# Editing a minibinder against a bacterial 2'-5' RNA ligase

The binder covers a patch of bacterial 2'-5' RNA ligase where glycine- and proline-rich loops meet strands bearing leucines and lysines. The third and fourth helices of the 94-residue binder, and the loop between them, face this surface. All structures and outcomes here are computed, so even plausible effects on binding remain unmeasured predictions.

Target sequence: MRKLLNELRNDLSLICPTHIQRPEEVFFPHITLVPEQSLYGVPWGPRIACISIKLWSRYAGTLEILRLGYEVEQRLYAFSPFSLKLMESSLHLLKDERTRLYKLRLKALLPGRNV

Starting binder: MSLSFVIEKSEKAMSLLDKAYKKQFGSLKLVEQIKSVLRDMVEKGDIPEKIKNYLRVFIDHLEFPPKSLKRSADYLYASLKKSLEIAKNYAENN

The predicted pose of the binder on its target:
């Protein structure tokens, strides 16, 4: 899990600031990586991690969030340190009518060679 | 009867797995057939929930893209085969 999150942070930081833990002071746009649950798997078999990627924007209109969301997806498709399966995505305008959230869920295969 | 069902389905899944492994999981048809058998075992099999949870993990693994399955082919084969043998052995002894 930690290595997966660090590799994702390093790669997505090329798009905009990316955090595993949201810092006290944040600027827009930014990305947060949220593990949705603990690893699940088989002791002698595969372990699967579930992660949400949250892209946050305060640009007036949709241009920034759509452009950055596309860039995130392109990097995830090319991401090679771990096997990923891209799940659902959603775009939200928060109740402040200023902050937009692009949320993408993914699953990752982690090595789990136990004897 | 339900235990005979588990033995039959485990053997069918292992046969499909051997065939799928020879093709490095590149056959979508074989992968879908394996998933179908595993779902039947989870839904209908008279086996412990712990074993059903193992099978659910492999159903999730088999939903990854073909490149991912090929990349992990040896690992997927060995680990799923072991899990199917556990299910079959349970049914044979209970």
């Amino acid at each position: 899990m930690r290595k997966l999150l660090n590799e994702l942070r390093n790669d997505l930081s090329l798009i905009c600031p990316t955090h595993i833990q949201r810092p006290e002071e944040v600027f827009f746009p930014h990305i947060t990586l949220v593990p949705e649950q603990s690893l699940y798997g088989v002791p002698w078999g595969p372990r699967i991690a579930c992660i949400s990627i949250k892209l946050w924007s305060r640009y007036a209109g949709t241009l920034e969030i759509l452009r950055l969301g596309y860039e995130v997806e392109q990097r995830l498709y090319a991401f090679s340190p771990f096997s990923l399966k891209l799940m659902e995505s959603s775009l939200h305008l928060l109740k402040d009518e200023r902050t937009r959230l692009y949320k993408l869920r993914l699953k990752a295969l982690l090595p789990g060679r136990n004897v | 009867m339900s235990l005979s069902f588990v033995i039959e389905k485990s053997e069918k899944a292992m046969s499909l797995l051997d065939k799928a492994y020879k093709k490095q999981f590149g056959s979508l048809k074989l992968v879908e057939q394996i998933k179908s058998v595993l779902r039947d075992m989870v839904e209908k099999g008279d086996i412990p929930e712990k074993i059903k949870n193992y099978l659910r993990v492999f159903i999730d693994h088999l939903e990854f893209p073909p490149k991912s399955l090929k990349r992990s082919a040896d690992y997927l084969y060995a680990s799923l085969k072991k899990s199917l043998e556990i299910a079959k052995n349970y049914a044979e002894n209970n």

Each step edits the incumbent, the best design so far, and is compared with it. Edited residues always belong to the binder.

## Step 1. Tyr75 to Glu

With Tyr75 to Glu in helix 4, the design ranks better and becomes the incumbent. Tyrosine lay against target Gly45 and Pro46 and hydrogen-bonded to the backbone of Gly45 and Gly112. Glutamate keeps Pro46 and the Gly112 bond and reaches Val115. A slimmer, flexible side chain may fit more easily between these loops.

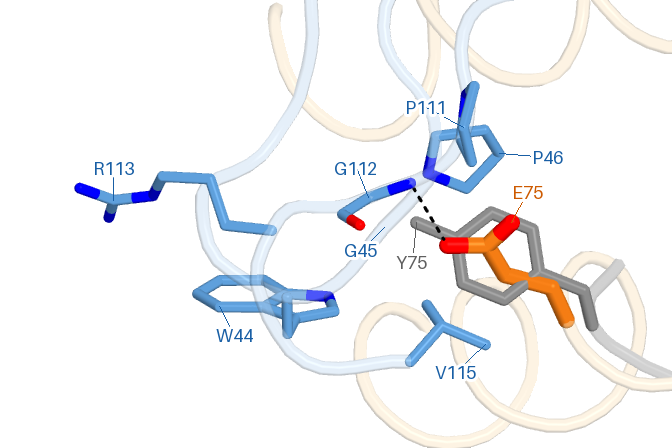
Tyr75 to Glu, with the old side chain gray, the new one orange and target residues blue, including Pro46, Gly112 and Val115. Only one of the repeated predictions is pictured each time, with dashes for its possible hydrogen bonds; some don't hold up in repeat predictions, and the text doesn't count them.

## Step 2. Arg56 to Lys, Ile86 to Val

Arg56 to Lys in helix 3 and Ile86 to Val in helix 4 leave the ranking about level, and neither is kept. Position 56 has no lasting target contact in either form. Valine, one carbon smaller, still rests on target Trp44.

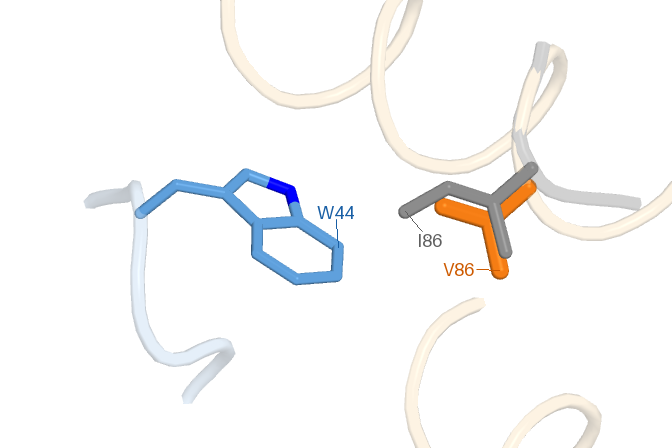
Ile86 to Val beside target Trp44.

## Step 3. Glu63 to Asn, Phe64 to Pro, Lys82 to Met

Combining Glu63 to Asn (helix 3), Phe64 to Pro (loop) and Lys82 to Met (helix 4) gives a design that ranks worse. Position 63 loses its backbone hydrogen bond and salt bridge to target Lys85, and position 64 leaves the strands around Leu84 and Leu109. The binder docks differently, with Met82 on those strands instead of target Trp44. Losing the aromatic ring may contribute, but no edit is isolated.

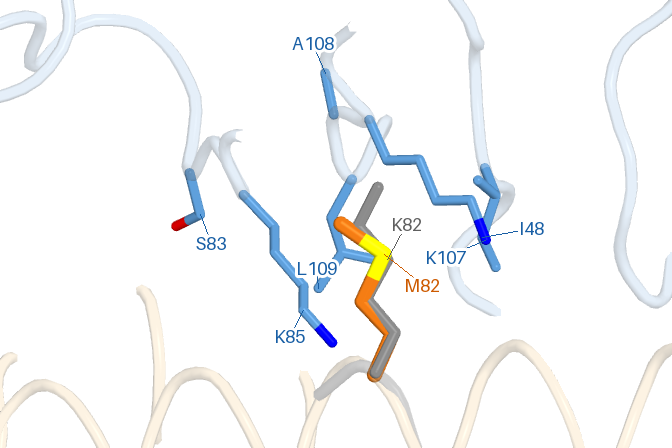
Lys82 to Met near target Ile48, Lys107 and Leu109, with the old binder laid onto the new pose.

## Step 4. Asp60 to Leu, Glu75 to Leu, Lys82 to Glu

Asp60 to Leu in helix 3, with Glu75 to Leu and Lys82 to Glu in helix 4, is expected to make a weaker binder. Leu60 touches target Ile48 but cannot form aspartate's hydrogen bond to Tyr40 or salt bridge to Lys107. Leu75 loses the bond to target Gly112, while Glu82 stays on Trp44 with reversed charge. The added nonpolar surface apparently fails to compensate.

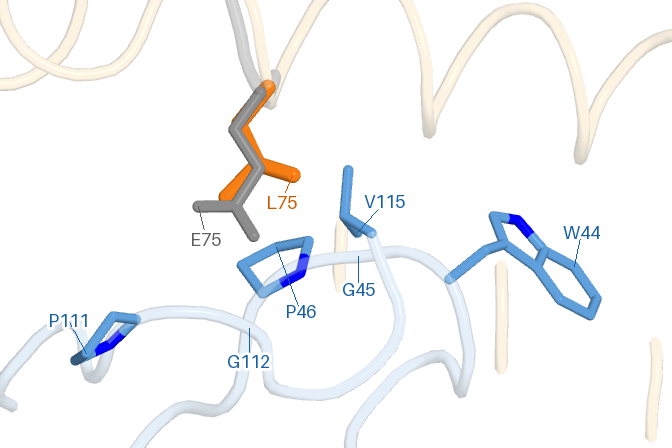
Glu75 to Leu among target Gly45, Pro46 and Gly112.

## Step 5. Tyr54 to His, Lys82 to Arg

The pair Tyr54 to His (helix 3) and Lys82 to Arg (helix 4) ranks better, and both carry forward. The smaller histidine ring retains target Val42 and Trp44 and adds Pro43. Arginine, like lysine, lies against Trp44, whose ring can attract a positive charge. Either edit could be responsible.

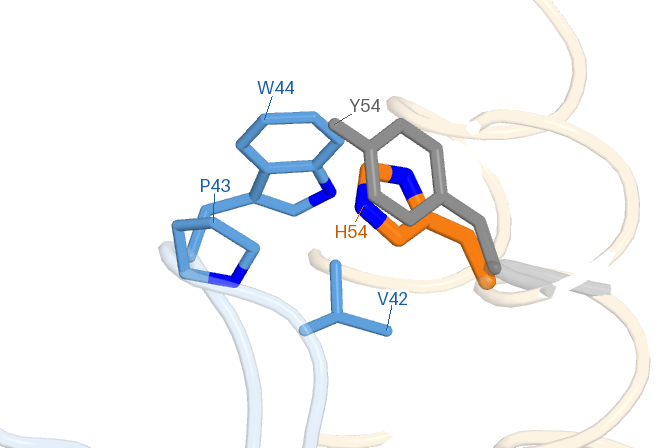
Tyr54 to His beside target Val42, Pro43 and Trp44.

## Step 6. His61 to Ile

Changing His61 to Ile in helix 3 produces about the same ranking, so the incumbent stays. Isoleucine keeps histidine's contacts with target Pro46 and Leu109 and adds Ile48. It matches these nonpolar neighbours chemically, yet brings no clear gain.

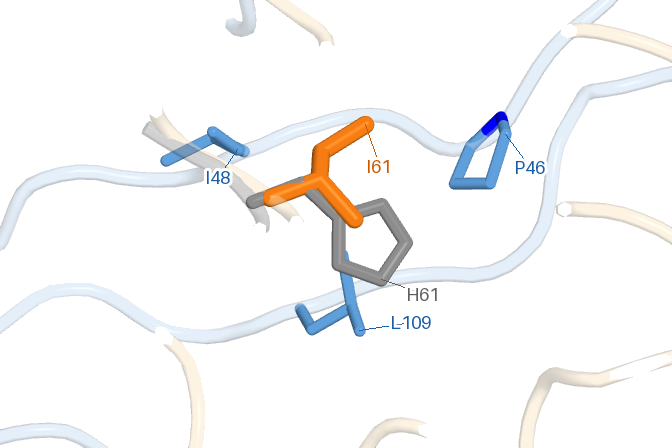
His61 to Ile facing target Pro46, Ile48 and Leu109.

## Step 7. Asp60 to Asn, Glu75 to Asp

After Asp60 to Asn in helix 3 and Glu75 to Asp in helix 4, the design ranks far worse. No reliable binding arrangement emerges. Asparagine lacks the charge that paired with target Lys107, and aspartate may be too short to reach Gly112, but both explanations are inferences.

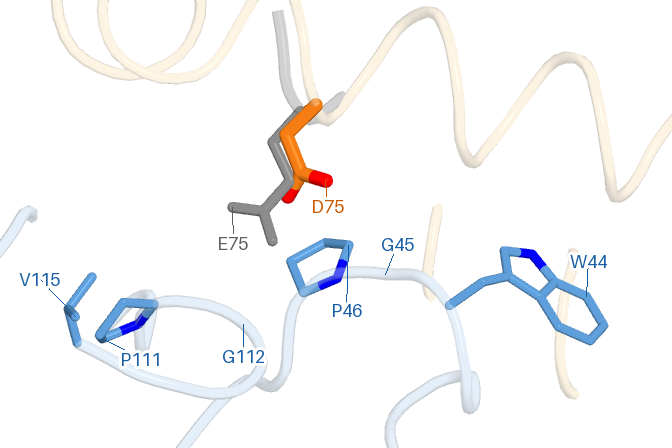
Glu75 to Asp near target Pro46, Gly112 and Val115.

## Step 8. Arg82 to His

A weaker binder is expected from Arg82 to His in helix 4. Both residues touch target Trp44, so the contacts do not explain the drop. Histidine is shorter and mostly neutral, and may complement that ring less well than a long cation.

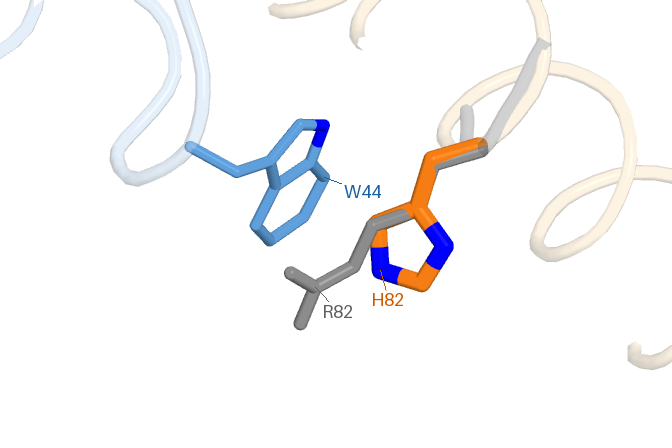
Arg82 to His beside target Trp44.

## Step 9. Glu63 to Asp, Glu75 to Trp

Glu63 to Asp in helix 3 plus Glu75 to Trp in helix 4 ranks worse. Asp63 adds a salt bridge and backbone hydrogen bond to target Lys85. Trp75 spreads over Gly45, Pro46 and Pro111 of the target and bonds to the Trp44 backbone, but gives up Val115 and the Gly112 bond. Those losses, or the ring's bulk, may outweigh the gains.

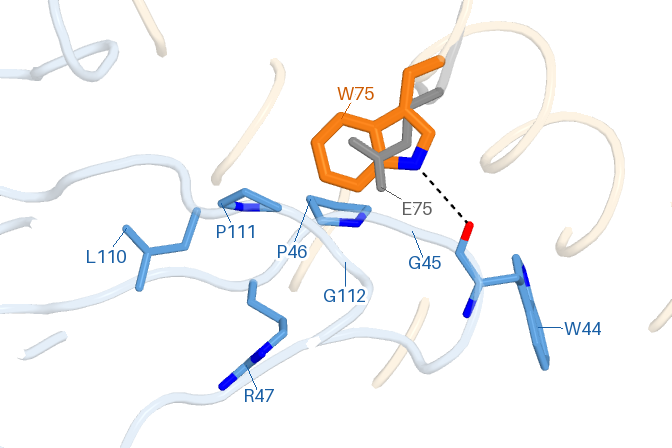
Glu75 to Trp among target Trp44, Pro46, Pro111 and Gly112.

## Step 10. Ser79 to Ile

Ser79 to Ile, in helix 4, ranks far worse. Serine sat against target Trp44, held by a backbone hydrogen bond, whereas the variant cannot be placed with confidence. A branched side chain probably crowds this close approach.

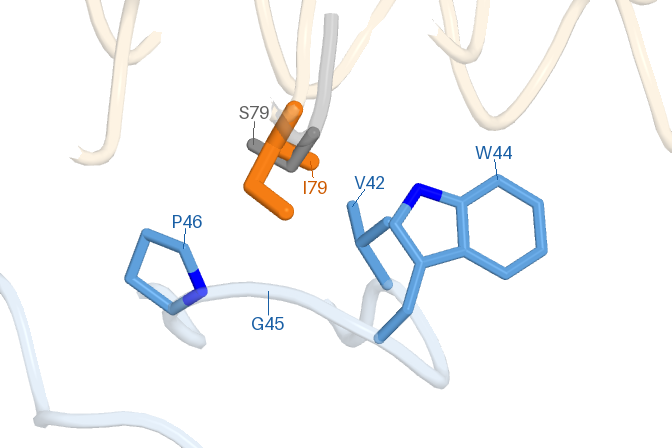
Ser79 to Ile near target Trp44, Gly45 and Pro46.

## Step 11. Glu75 to Lys

The helix 4 edit Glu75 to Lys is expected to weaken binding. Lysine retains only target Val115, losing Pro46 and the Gly112 bond. Unlike a carboxylate, its charged amine cannot accept a backbone hydrogen bond, which may explain the loss.

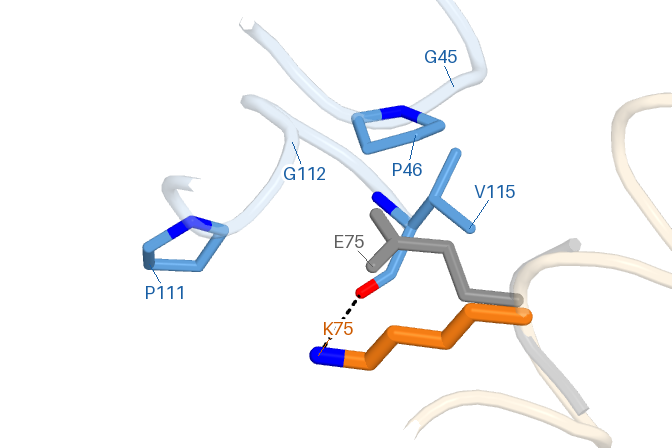
Glu75 to Lys near target Pro46, Gly112 and Val115.

## Step 12. Val57 to Met, Glu63 to Asp, Ser72 to Asn

Together, Val57 to Met and Glu63 to Asp in helix 3 and Ser72 to Asn in helix 4 rank far worse. Met57 keeps target Tyr40, Gly41 and Val42 and adds Ile48. Asp63 pairs with target Lys85, and Asn72 bonds to target Ser83 where serine only grazed Leu109. These apparent gains leave the decline unexplained.

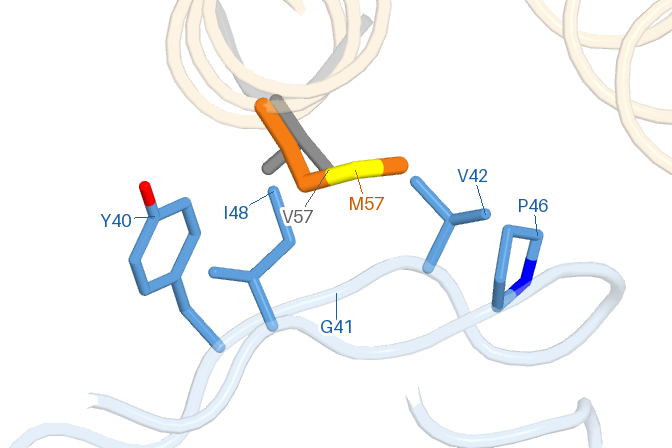
Val57 to Met beside target Tyr40, Gly41, Val42 and Ile48.

## Step 13. Phe64 to Met

With Phe64 to Met in the loop, a far weaker binder is expected. Phenylalanine covered target Leu84, Lys85, Lys107, Ala108 and Leu109, and without it the docking becomes uncertain. Methionine is also nonpolar, so the broad, rigid ring seems to matter.

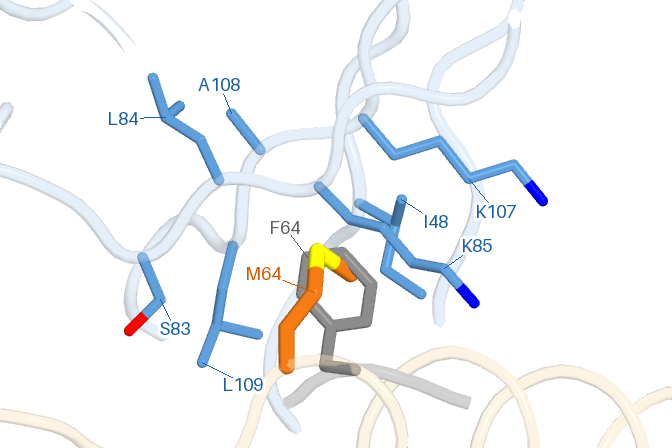
Phe64 to Met near target Leu84, Lys85, Lys107 and Leu109.

## Step 14. Arg71 to Lys, Ser79 to Asn

Two helix 4 edits, Arg71 to Lys and Ser79 to Asn, give a design that ranks far worse. Lysine loses arginine's hydrogen bonds to the backbone of target Ser80 and Pro81. Asn79 still bonds to target Trp44, but binder Val57 and Asp60 release Tyr40. The larger residue at 79 may displace the binder, though the lost arginine could matter as much.

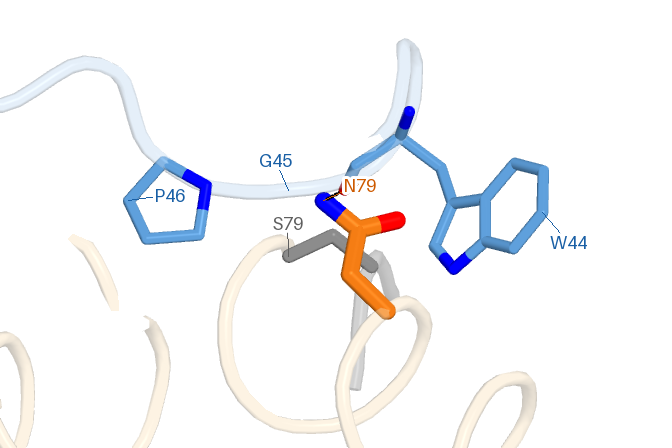
Ser79 to Asn beside target Trp44, Gly45 and Pro46.

## Step 15. Ser68 to Leu

The design ranks far worse with Ser68 to Leu in helix 4. Serine only skimmed target Ser83, Leu84 and Leu109. Leucine presses on that Ser83, while binder Phe64 loses target Ala108 and binder Arg71 loses its Pro81 bond. The extra bulk may push these neighbours out of place.

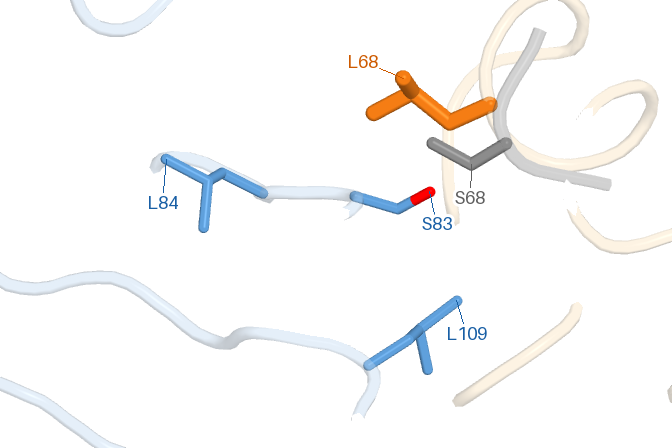
Ser68 to Leu near target Ser83, Leu84 and Leu109.

## Step 16. Phe58 to Tyr, Ser72 to Glu, Ser79 to Asp

Phe58 to Tyr (helix 3), with Ser72 to Glu and Ser79 to Asp (helix 4), is expected to bind far more weakly. No dependable complex is predicted. The edits add a hydroxyl near target Val42 and charges near Leu109 and Trp44. Burying these polar groups could be costly, but their effects cannot be separated.

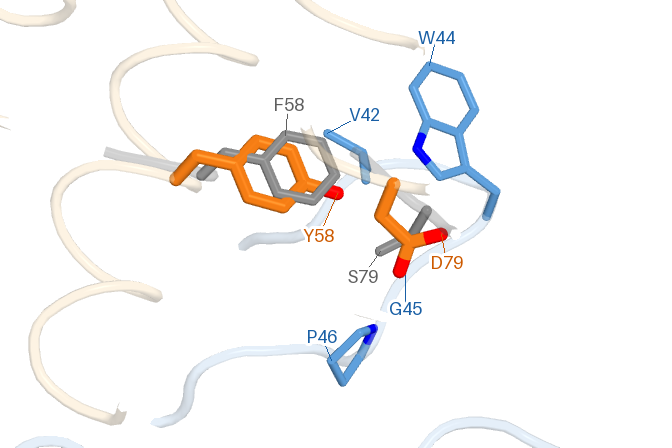
Ser79 to Asp and Phe58 to Tyr near target Val42, Trp44 and Pro46.

## Step 17. His61 to Ile, Ser72 to His, Arg82 to Lys

His61 to Ile in helix 3, joined by Ser72 to His and Arg82 to Lys in helix 4, ranks better and becomes the incumbent. Ile61 again adds target Ile48, and Lys82 stays on Trp44. His72 now lies across target Leu109, Leu110 and Pro111, although binder Asp60 loses its salt bridge. Since Ile61 alone changed little, the new histidine packing is a plausible but unisolated cause.

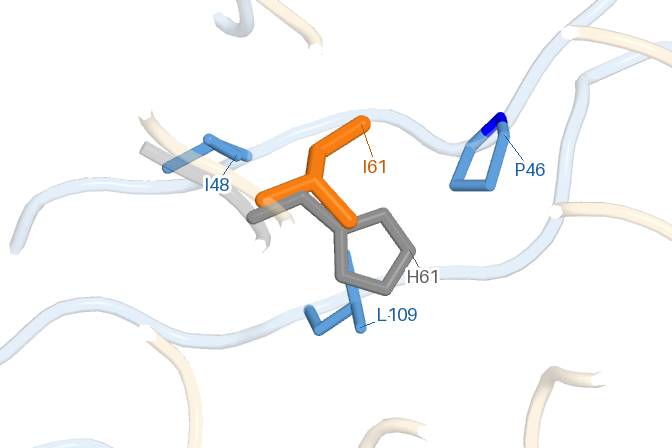
His61 to Ile against target Pro46, Ile48 and Leu109.

## Step 18. Glu63 to Arg, Glu75 to Trp

Pairing Glu63 to Arg in helix 3 with Glu75 to Trp in helix 4 ranks far worse. Arg63 preserves the backbone bond to target Lys85 but brings like charges together. Trp75 keeps only target Pro46, losing the Gly112 bond, and binder His72 slips off Leu109 and Pro111. The two rings may compete for space.

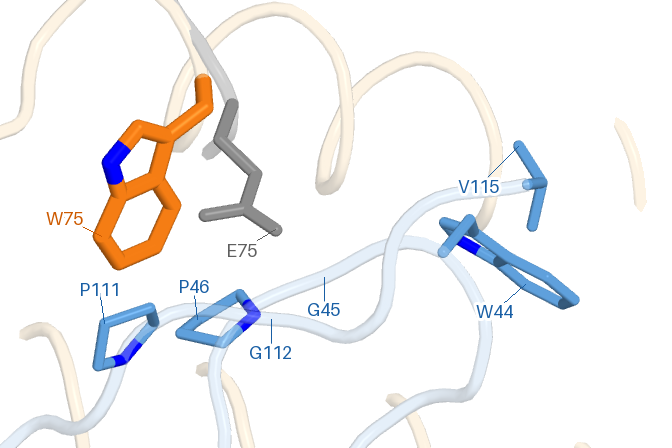
Glu75 to Trp near target Pro46, Pro111 and Gly112.

## The resulting design

The best design comes from step 17 and carries Tyr54 to His, His61 to Ile, Ser72 to His and Tyr75 to Glu. It ranks far better than the start, with a confidently predicted interface.

Final binder: MSLSFVIEKSEKAMSLLDKAYKKQFGSLKLVEQIKSVLRDMVEKGDIPEKIKNHLRVFIDILEFPPKSLKRHADELYASLKKSLEIAKNYAENN

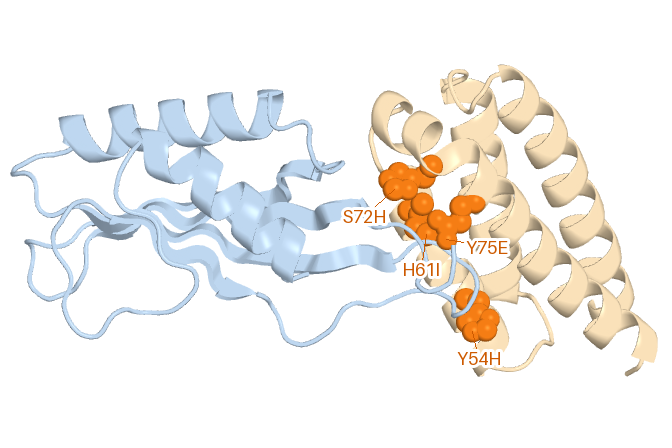
The whole final complex, with the target pale blue, the binder pale orange and side chains differing from the start as orange spheres.

## What this target wants

The predictions favor phenylalanine at binder position 64, across the target's strands, and glutamate at 75, reaching the backbone of target Gly112. They favor small serines at binder 68 and 79, and a long positive side chain at 82 against target Trp44.

Support is less direct for the binder's Asp60 bonding to target Tyr40, Arg71 bonding to the Ser80 loop, His54 and Val57 covering Val42, and His72 covering Leu109 to Pro111. Binder position 61 accepts histidine or isoleucine, and 86 isoleucine or valine.

The predictions argue against removing the ring at 64, enlarging 68 or 79, or putting a positive or bulky residue at 75. Extra contacts alone do not ensure a better ranking, especially when they come at the expense of existing ones.